Student: The target is a type II toxin-antitoxin system RelE/ParE family toxin from Algoriphagus: MKYSLQILNSAEIEISDAINYYERKLIGLGQRFLESVERSLSLIAKTPELYAIKKMPFRSCPLKGFPYLIFYAIEGEVIVVYSIFNTAQDPAKWPWNRESN

The starting nanobody, numbered sequentially along its chain, is: QVQLVESGGGLVQAGASLRLSCAASGSIPISVFSRMGWYRQAPGKQRELVAAIPLKVDLTNYADSVKGRFTISRDRAKNMVYLQMNSLKPEDTAVYYCNFRDLALSLGEESWGQGTQVTVSS

This is the structural model for those sequences.
């Protein structure tokens, strides 16, 4: 098995919240957000080191078409997705700047 | 480890309705990426998505060619997914397959049913 994905519960909540937000703005936009996340995660799983380390061990993947970053780390044979972060938020809220919640 | 069994196909005249059912069994993992759906394959064509219903978020998705005519729905208690097909056209003739997929399970791995034939006569 190549890499598997582990999506932290906090990241799942962030994905769900963004989907609902965009779907309320325009029918179908939440689906486009989800598809963009899926495409990015599929690419990350195939080529985990494609995106540069932002702060060890975290890598940052910009989400195409949406103002979000995927923060993830390679932990053995598992890619752990820590956050789907809205870039309009204060960088102090990045995963490595937050107290563990 | 999800097993899928389709039913409800048949031969109908153009303009008629059919309802396809898909029974899911086994271990069904649930994430924001979990979805069940219907695909179809006409002779000589590639398998195409018809409709999908995510299991954890409120997003249904339809192919443009079926919007307004087909409705996907789910009975969570029975682990059933349905495709209500109204105003059927000869172009809807295909084998219809139920599908389960989740990105968090090894990428590209999916569960498929055996397929059920839908034939729409002119």
């Amino acid at each position: 098995m190549k890499y598997s994905l582990q999506i932290l519960n906090s990241a799942e909540i962030e994905i769900s919240d963004a989907i609902n937000y965009y779907e309320r703005k325009l029918i179908g936009l939440g689906q486009r957000f989800l598809e963009s996340v899926e495409r990015s995660l599929s690419l990350i799983a195939k080529t985990p080191e494609l995106y540069a380390i932002k702060k060890m061990p975290f890598r940052s993947c910009p989400l195409k078409g949406f103002p979000y970053l995927i923060f993830y780390a390679i932990e053995g044979e598992v890619i752990v997705v820590y956050s789907i972060f809205n870039t309009a938020q204060d960088p102090a809220k990045w995963p490595w700047n937050r107290e563990s919640n | 480890q999800v097993q899928l069994v389709e039913s409800g196909g048949g031969l109908v005249q153009a303009g008629a309705s059919l309802r396809l059912s898909c029974a899911a069994s086994g271990s069904i993992p649930i994430s924001v990426f979990s979805r069940m759906g219907w695909y179809r394959q006409a002779p000589g064509k590639q398998r195409e998505l018809v409709a999908a219903i995510p299991l954890k978020v409120d997003l249904t998705n339809y192919a443009d060619s079926v919007k307004g005519r087909f409705t996907i729905s789910r009975d969570r208690a029975k682990n059933m997914v349905y495709l209500q097909m109204n105003s059927l056209k000869p172009e809807d003739t295909a084998v219809y397959y139920c599908n389960f997929r989740d990105l968090a399970l090894s990428l590209g791995e999916e569960s498929w049913g055996q397929g059920t034939q839908v034939t729409v006569s002119s």

Tutor: All the structures and binding changes here are computational predictions, not experimental observations.

Student: Suppose I say the nanobody mutation Arg35Ser would impair recognition of the target. True?

Tutor: Not true; predicted recognition stays about steady, and the starting design remains our reference. Arg35, in CDR1, forms a salt bridge with target Glu38, whereas serine makes no lasting contact. That bridge appears dispensable.

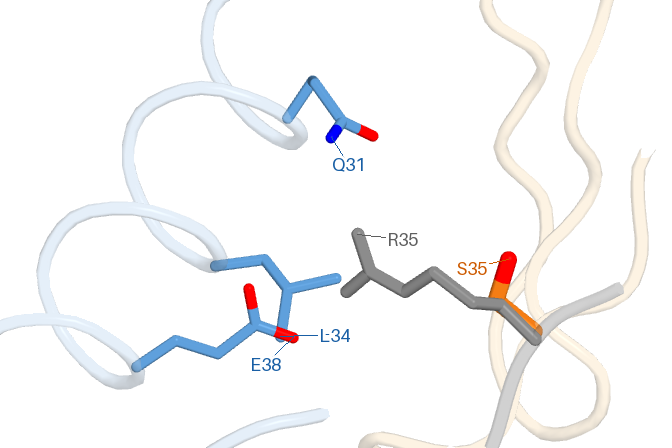
Arg35Ser near target Gln31, Leu34 and Glu38, with the old side chain gray, the new one orange and target residues blue. The close-ups each come from a single predicted structure, whose polar contacts are dashed; the text goes by what most predictions agree on, which may be fewer bonds.

Student: The Ala104Leu variant is a better binder than the reference. Agree or disagree?

Tutor: Agree, it is predicted to bind better. In CDR3, Ala104 only grazes target Leu5, while the longer leucine packs against it, probably burying more hydrophobic surface. Binder Val32 also gains a backbone hydrogen bond to target Glu12. This variant becomes the reference.

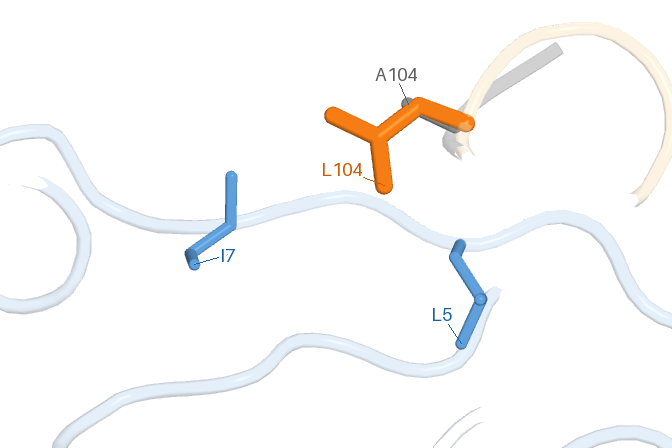
Ala104Leu beside target Leu5 and Ile7.

Student: Is the Val32Ala variant likely to gain or lose affinity?

Tutor: It is predicted to lose a great deal. Besides its backbone hydrogen bond, Val32 in CDR1 nestles against target Glu12 and Ile15. The variant has no reliable pose, so its contacts are unknown, but alanine may be too small to fill that space.

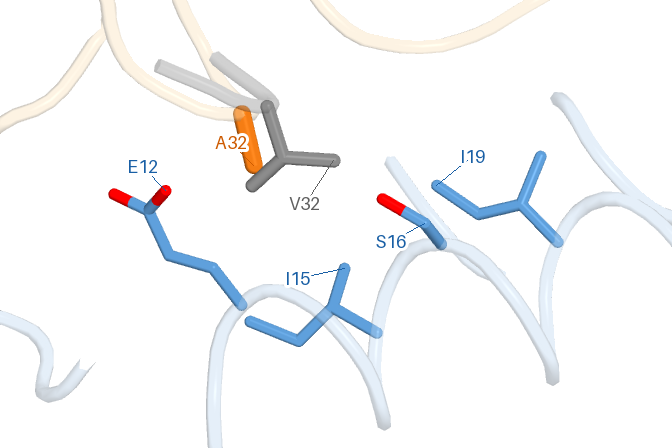
Val32Ala with target Glu12, Ile15, Ser16 and Ile19.

Student: Is the Leu59Gln variant a weaker or stronger partner for the target?

Tutor: Much weaker, the predictions suggest. Leu59 in CDR2 lies against target Ile19, Glu23, Gly30 and Gln31. With glutamine, the binder cannot be placed with confidence. A polar amide is presumably costly to bury where leucine sits.

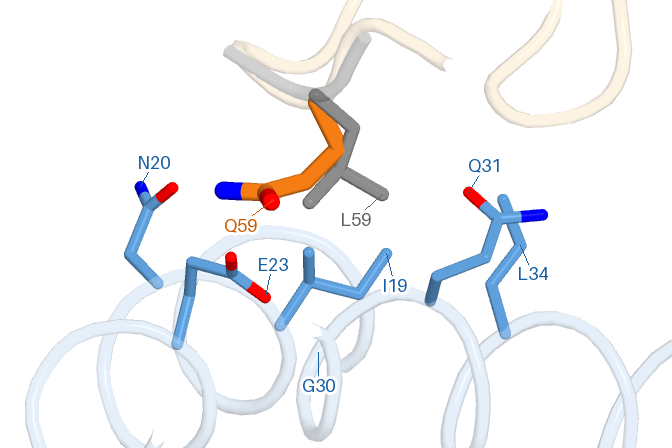
Leu59Gln among target Ile19, Glu23, Gly30 and Gln31.

Student: Is Ser31Lys/Leu103Ile better, worse or the same as the reference for binding?

Tutor: Far worse, as modelled. In CDR1, Ser31 only brushes target Glu12, and lysine makes a salt bridge to it. But Leu103 in CDR3 contacts target Leu5, Glu38 and Leu41, and isoleucine keeps only Glu38. Lost hydrophobic packing may outweigh the new bridge, though this trial cannot separate the mutations.

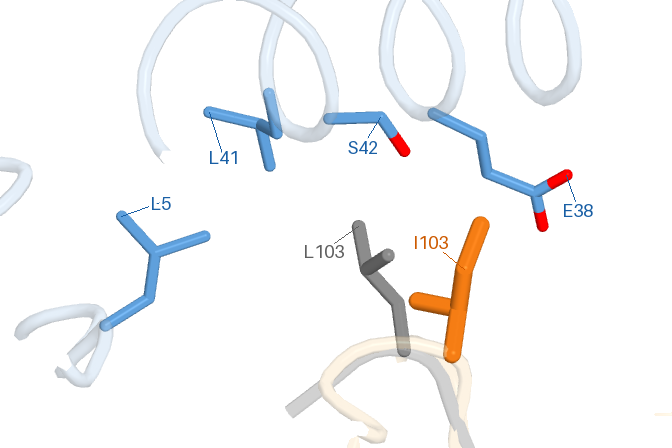
Leu103Ile with target Leu5, Glu38, Leu41 and Ser42.

Student: Should I prioritize Ser31Ala/Leu103Arg when choosing which binders to make?

Tutor: No, deprioritize it; predicted binding falls sharply. Ala31, like serine, hardly meets target Glu12. Arg103 packs against target Glu38 and forms a salt bridge with it, but gives up Leu5 and Leu41. Binder Leu104 picks up target Leu41, while Leu59 loses target Gln31 and Leu107 loses target Leu5. A charge seems a poor trade for that packing, although neither mutation is isolated.

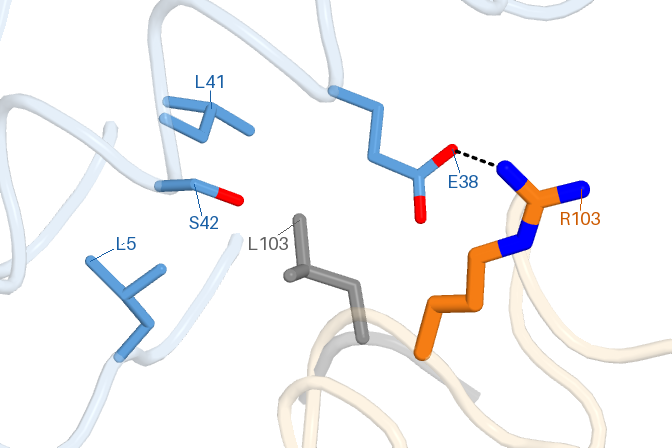
Leu103Arg with target Leu5, Glu38, Leu41 and Ser42.

Student: Leu104Ala/Leu107Ile would impair recognition. True?

Tutor: True, recognition is expected to suffer. Both CDR3 leucines rest on target Leu5, and Leu107 also on target Ala45; neither replacement holds a contact. Binder Val32 loses its hydrogen bond, and Leu103 loses target Leu41. Undoing the earlier gain at 104 plausibly contributes, but the share due to Ile107 is unknown.

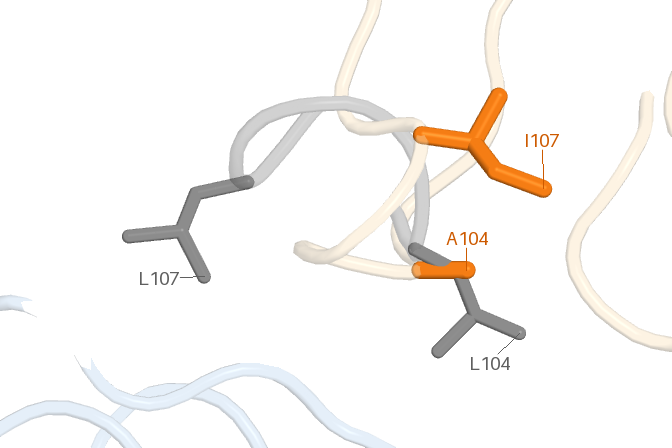
Leu104Ala/Leu107Ile, with the old binder superimposed on the new pose.

Student: The Lys56Glu variant binds better than the reference. Agree or disagree?

Tutor: Disagree; its computed binding is far worse. Lys56 in CDR2 forms a salt bridge with target Glu12. Glutamate loses it, merely skims target Ser16, and is probably repelled by Glu12. Binder Leu104 gains target Ile7, while Leu103 loses target Leu5.

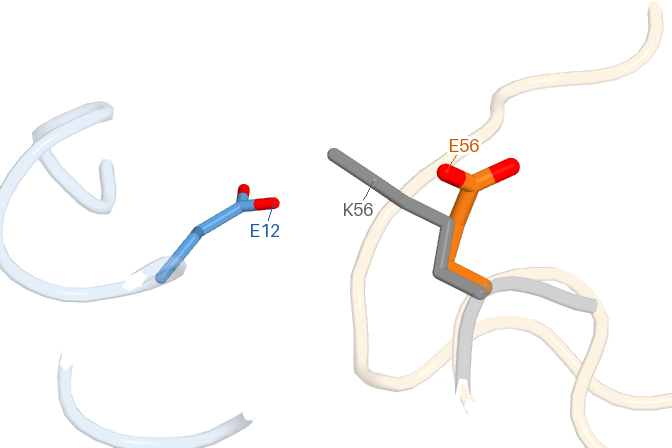
Lys56Glu beside target Glu12.

Student: Assess whether Leu107Val is likely to gain or lose affinity.

Tutor: Likely neither; predicted affinity holds, and the reference keeps Leu107. The shorter valine lets go of target Leu5 and Ala45, while binder Leu104 gains target Ile7. Either the lost contacts matter little or the new one compensates.

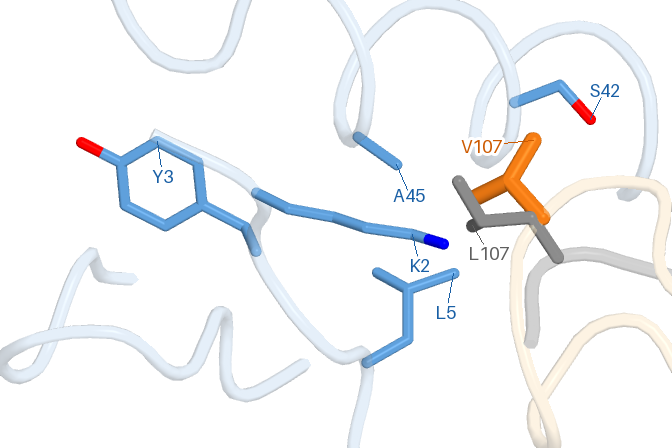
Leu107Val near target Tyr3, Leu5, Ser42 and Ala45.

Student: Is the Arg35Tyr variant a weaker or stronger partner?

Tutor: Much weaker, by prediction. Tyrosine cannot reproduce the salt bridge to target Glu38, and no dependable pose emerges. Since serine gives up that bridge harmlessly, the likelier problem is accommodating a bulky, rigid ring.

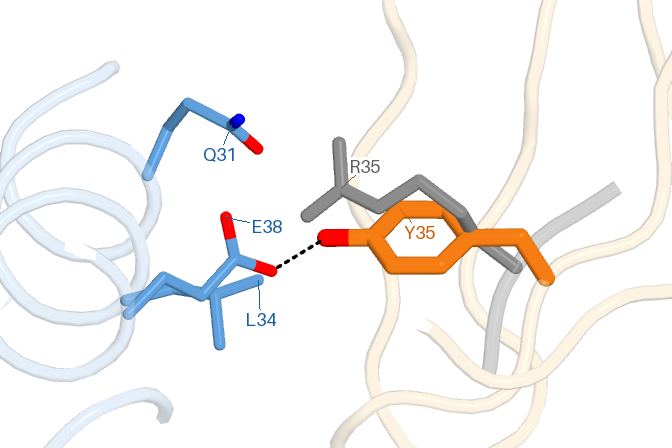
Arg35Tyr near target Gln31, Leu34 and Glu38.

Student: For binding, is Ser31His better, worse or the same as the reference?

Tutor: Worse, in the model. Histidine, like serine, makes only glancing contact with target Glu12, and binder Leu104 gains target Ile7. These contacts do not explain the decline.

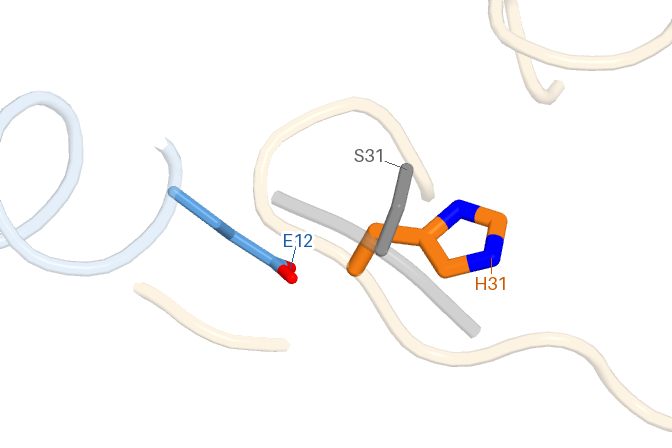
Ser31His beside target Glu12.

Student: Should I prioritize Lys56Trp?

Tutor: No; expected binding drops steeply, and the variant has no trustworthy placement. Tryptophan is large and lacks the charge to pair with target Glu12. Together with the glutamate result, this suggests that the Lys56 salt bridge matters.

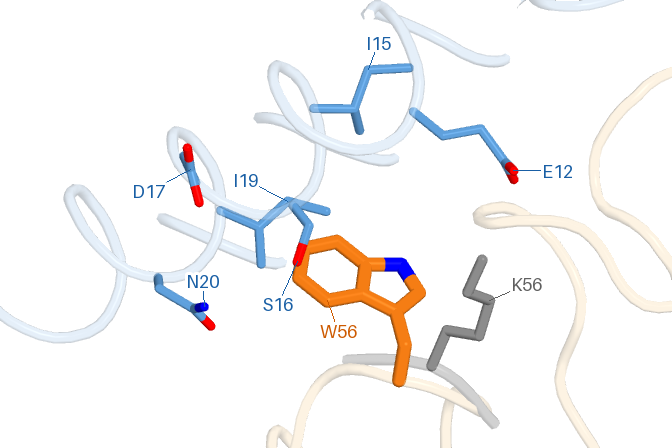
Lys56Trp, superimposed on the earlier design's pose, near target Glu12, Ile15, Ser16 and Ile19.

Student: Ser31Ile would impair recognition. True?

Tutor: True, predicted recognition is impaired. Isoleucine packs against target Glu12, which serine only brushes, but binder Leu103 loses target Leu5 and Leu41. As perhaps with histidine, extra bulk here may subtly disturb the overall fit.

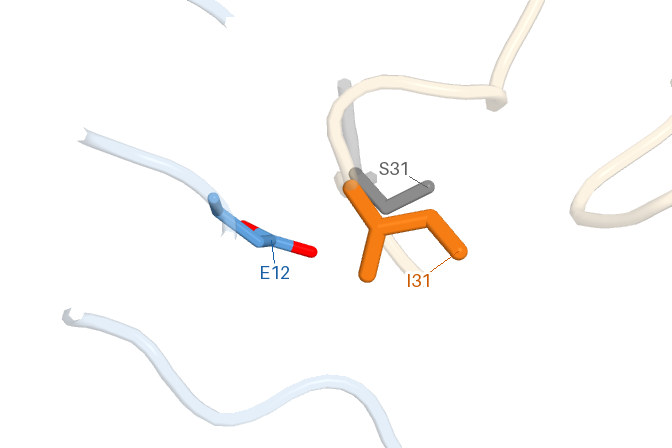
Ser31Ile beside target Glu12.

Student: Leu105Ile/Glu110Gln makes a better binder than the reference. Agree or disagree?

Tutor: Agree, modelled binding improves, and both mutations join Ala104Leu in the reference. Neither CDR3 position holds a target contact before or after. Elsewhere, binder Leu59 gains target Leu34, and Leu104 gains target Ile7. The effect may be indirect, through loop shape or one less negative charge, and neither mutation can be credited alone.

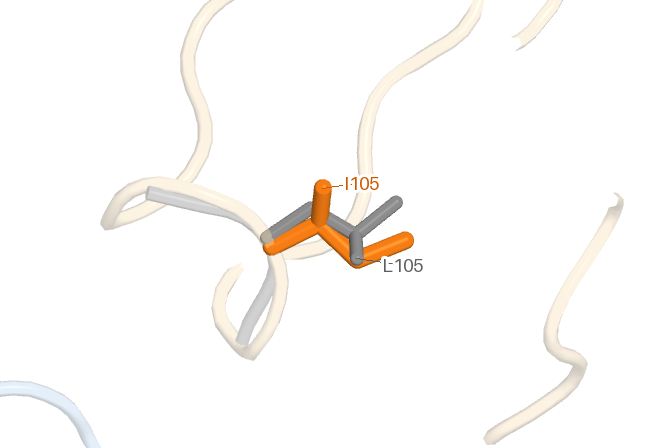
Leu105Ile, with no target residue close enough to draw.

Student: Is Ser31Asn likely to gain or lose affinity?

Tutor: Likely neither; computed affinity holds, so Ser31 stays. Asparagine grazes target Glu12 much as serine does. Binder Lys56 adds packing against that glutamate, while Phe33 loses target Ile15. A modest polar side chain seems tolerable here.

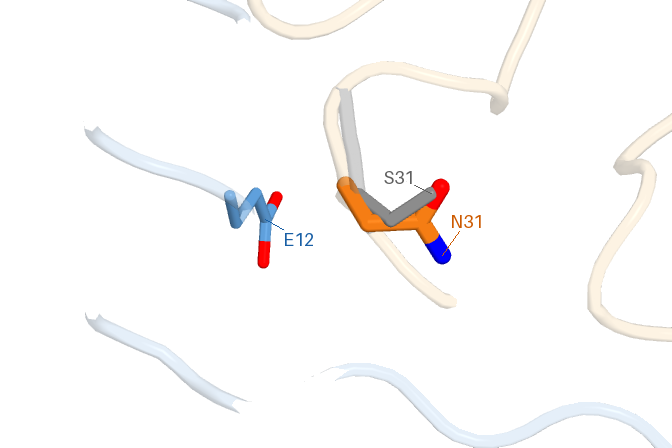
Ser31Asn beside target Glu12.

Student: Is the Val32Leu/Leu103Arg variant a weaker or stronger partner?

Tutor: Far weaker, it appears from the predictions, with no convincing pose. In the reference, Val32 fits against target Glu12 and Ile15, and Leu103 against target Leu5, Glu38 and Leu41. Leucine may crowd the first site, and arginine brings charge to the largely hydrophobic second. Either or both could be responsible.

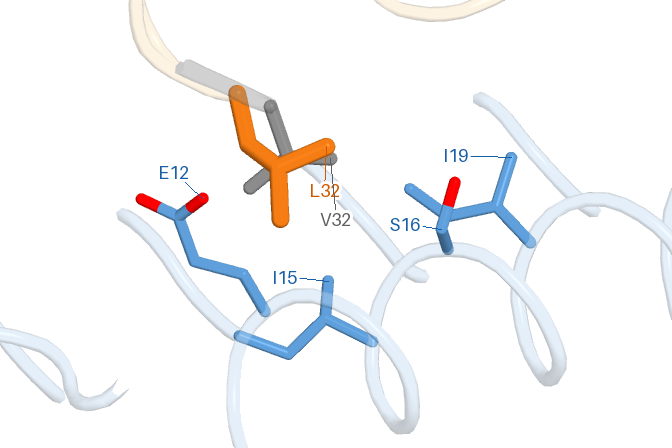
Val32Leu with target Glu12, Ile15, Ser16 and Ile19.

Student: Is Pro29Phe better, worse or the same as the reference for binding?

Tutor: About the same, by prediction, so the reference keeps Pro29. Neither residue at this CDR1 position makes a stable target contact, so the aromatic ring presumably adds nothing to the interface.

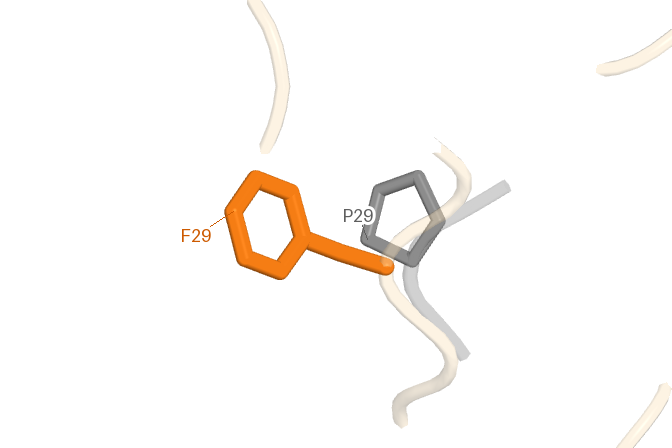
Pro29Phe, with no target residue close enough to draw.

Student: Which design comes out best overall?

Tutor: The Ala104Leu/Leu105Ile/Glu110Gln variant, which has a confidently modelled interface and is predicted to bind far better than the start: QVQLVESGGGLVQAGASLRLSCAASGSIPISVFSRMGWYRQAPGKQRELVAAIPLKVDLTNYADSVKGRFTISRDRAKNMVYLQMNSLKPEDTAVYYCNFRDLLISLGEQSWGQGTQVTVSS

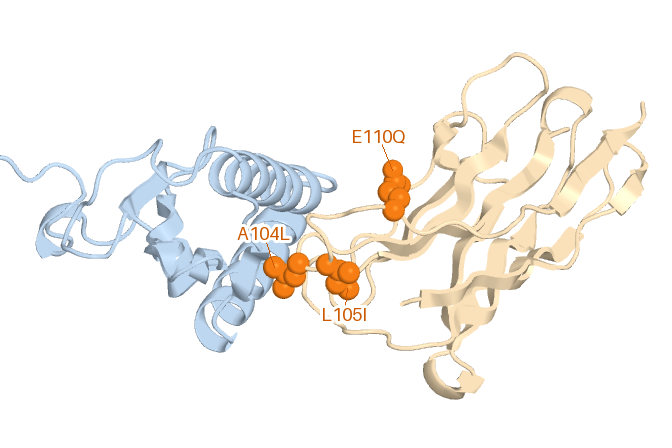
The whole final complex, with the target pale blue, the binder pale orange and side chains that differ from the start as orange spheres.

Student: What does this target want from a binder?

Tutor: The predictions favor hydrophobic packing from all three loops. In CDR1, Val32 fits against target Glu12 and Ile15. Binder Phe33 spans target Ile7, Ile15, Leu34, Val37, Glu38 and Leu41, so it looks central, although no trial changes it. In CDR2, Val57, also untested, and Leu59 cover the helical surface around target Ile19. In CDR3, Leu103 reaches target Leu5, Glu38 and Leu41, and Leu104 covers the target's strand residues Leu5 and Ile7.

They also favor a positive Lys56 facing target Glu12, a small polar residue at binder position 31, and Ile105 with Gln110 as a pair. There is some latitude for serine at 35, valine at 107 and phenylalanine at 29.

They argue against shrinking Val32, making Leu59 polar, removing the charge of Lys56, and placing tyrosine at 35 or histidine or isoleucine at 31. Replacing Leu103 also looks risky, though that evidence comes only from double mutations. In those trials, a new salt bridge does not rescue predicted binding when hydrophobic packing is lost.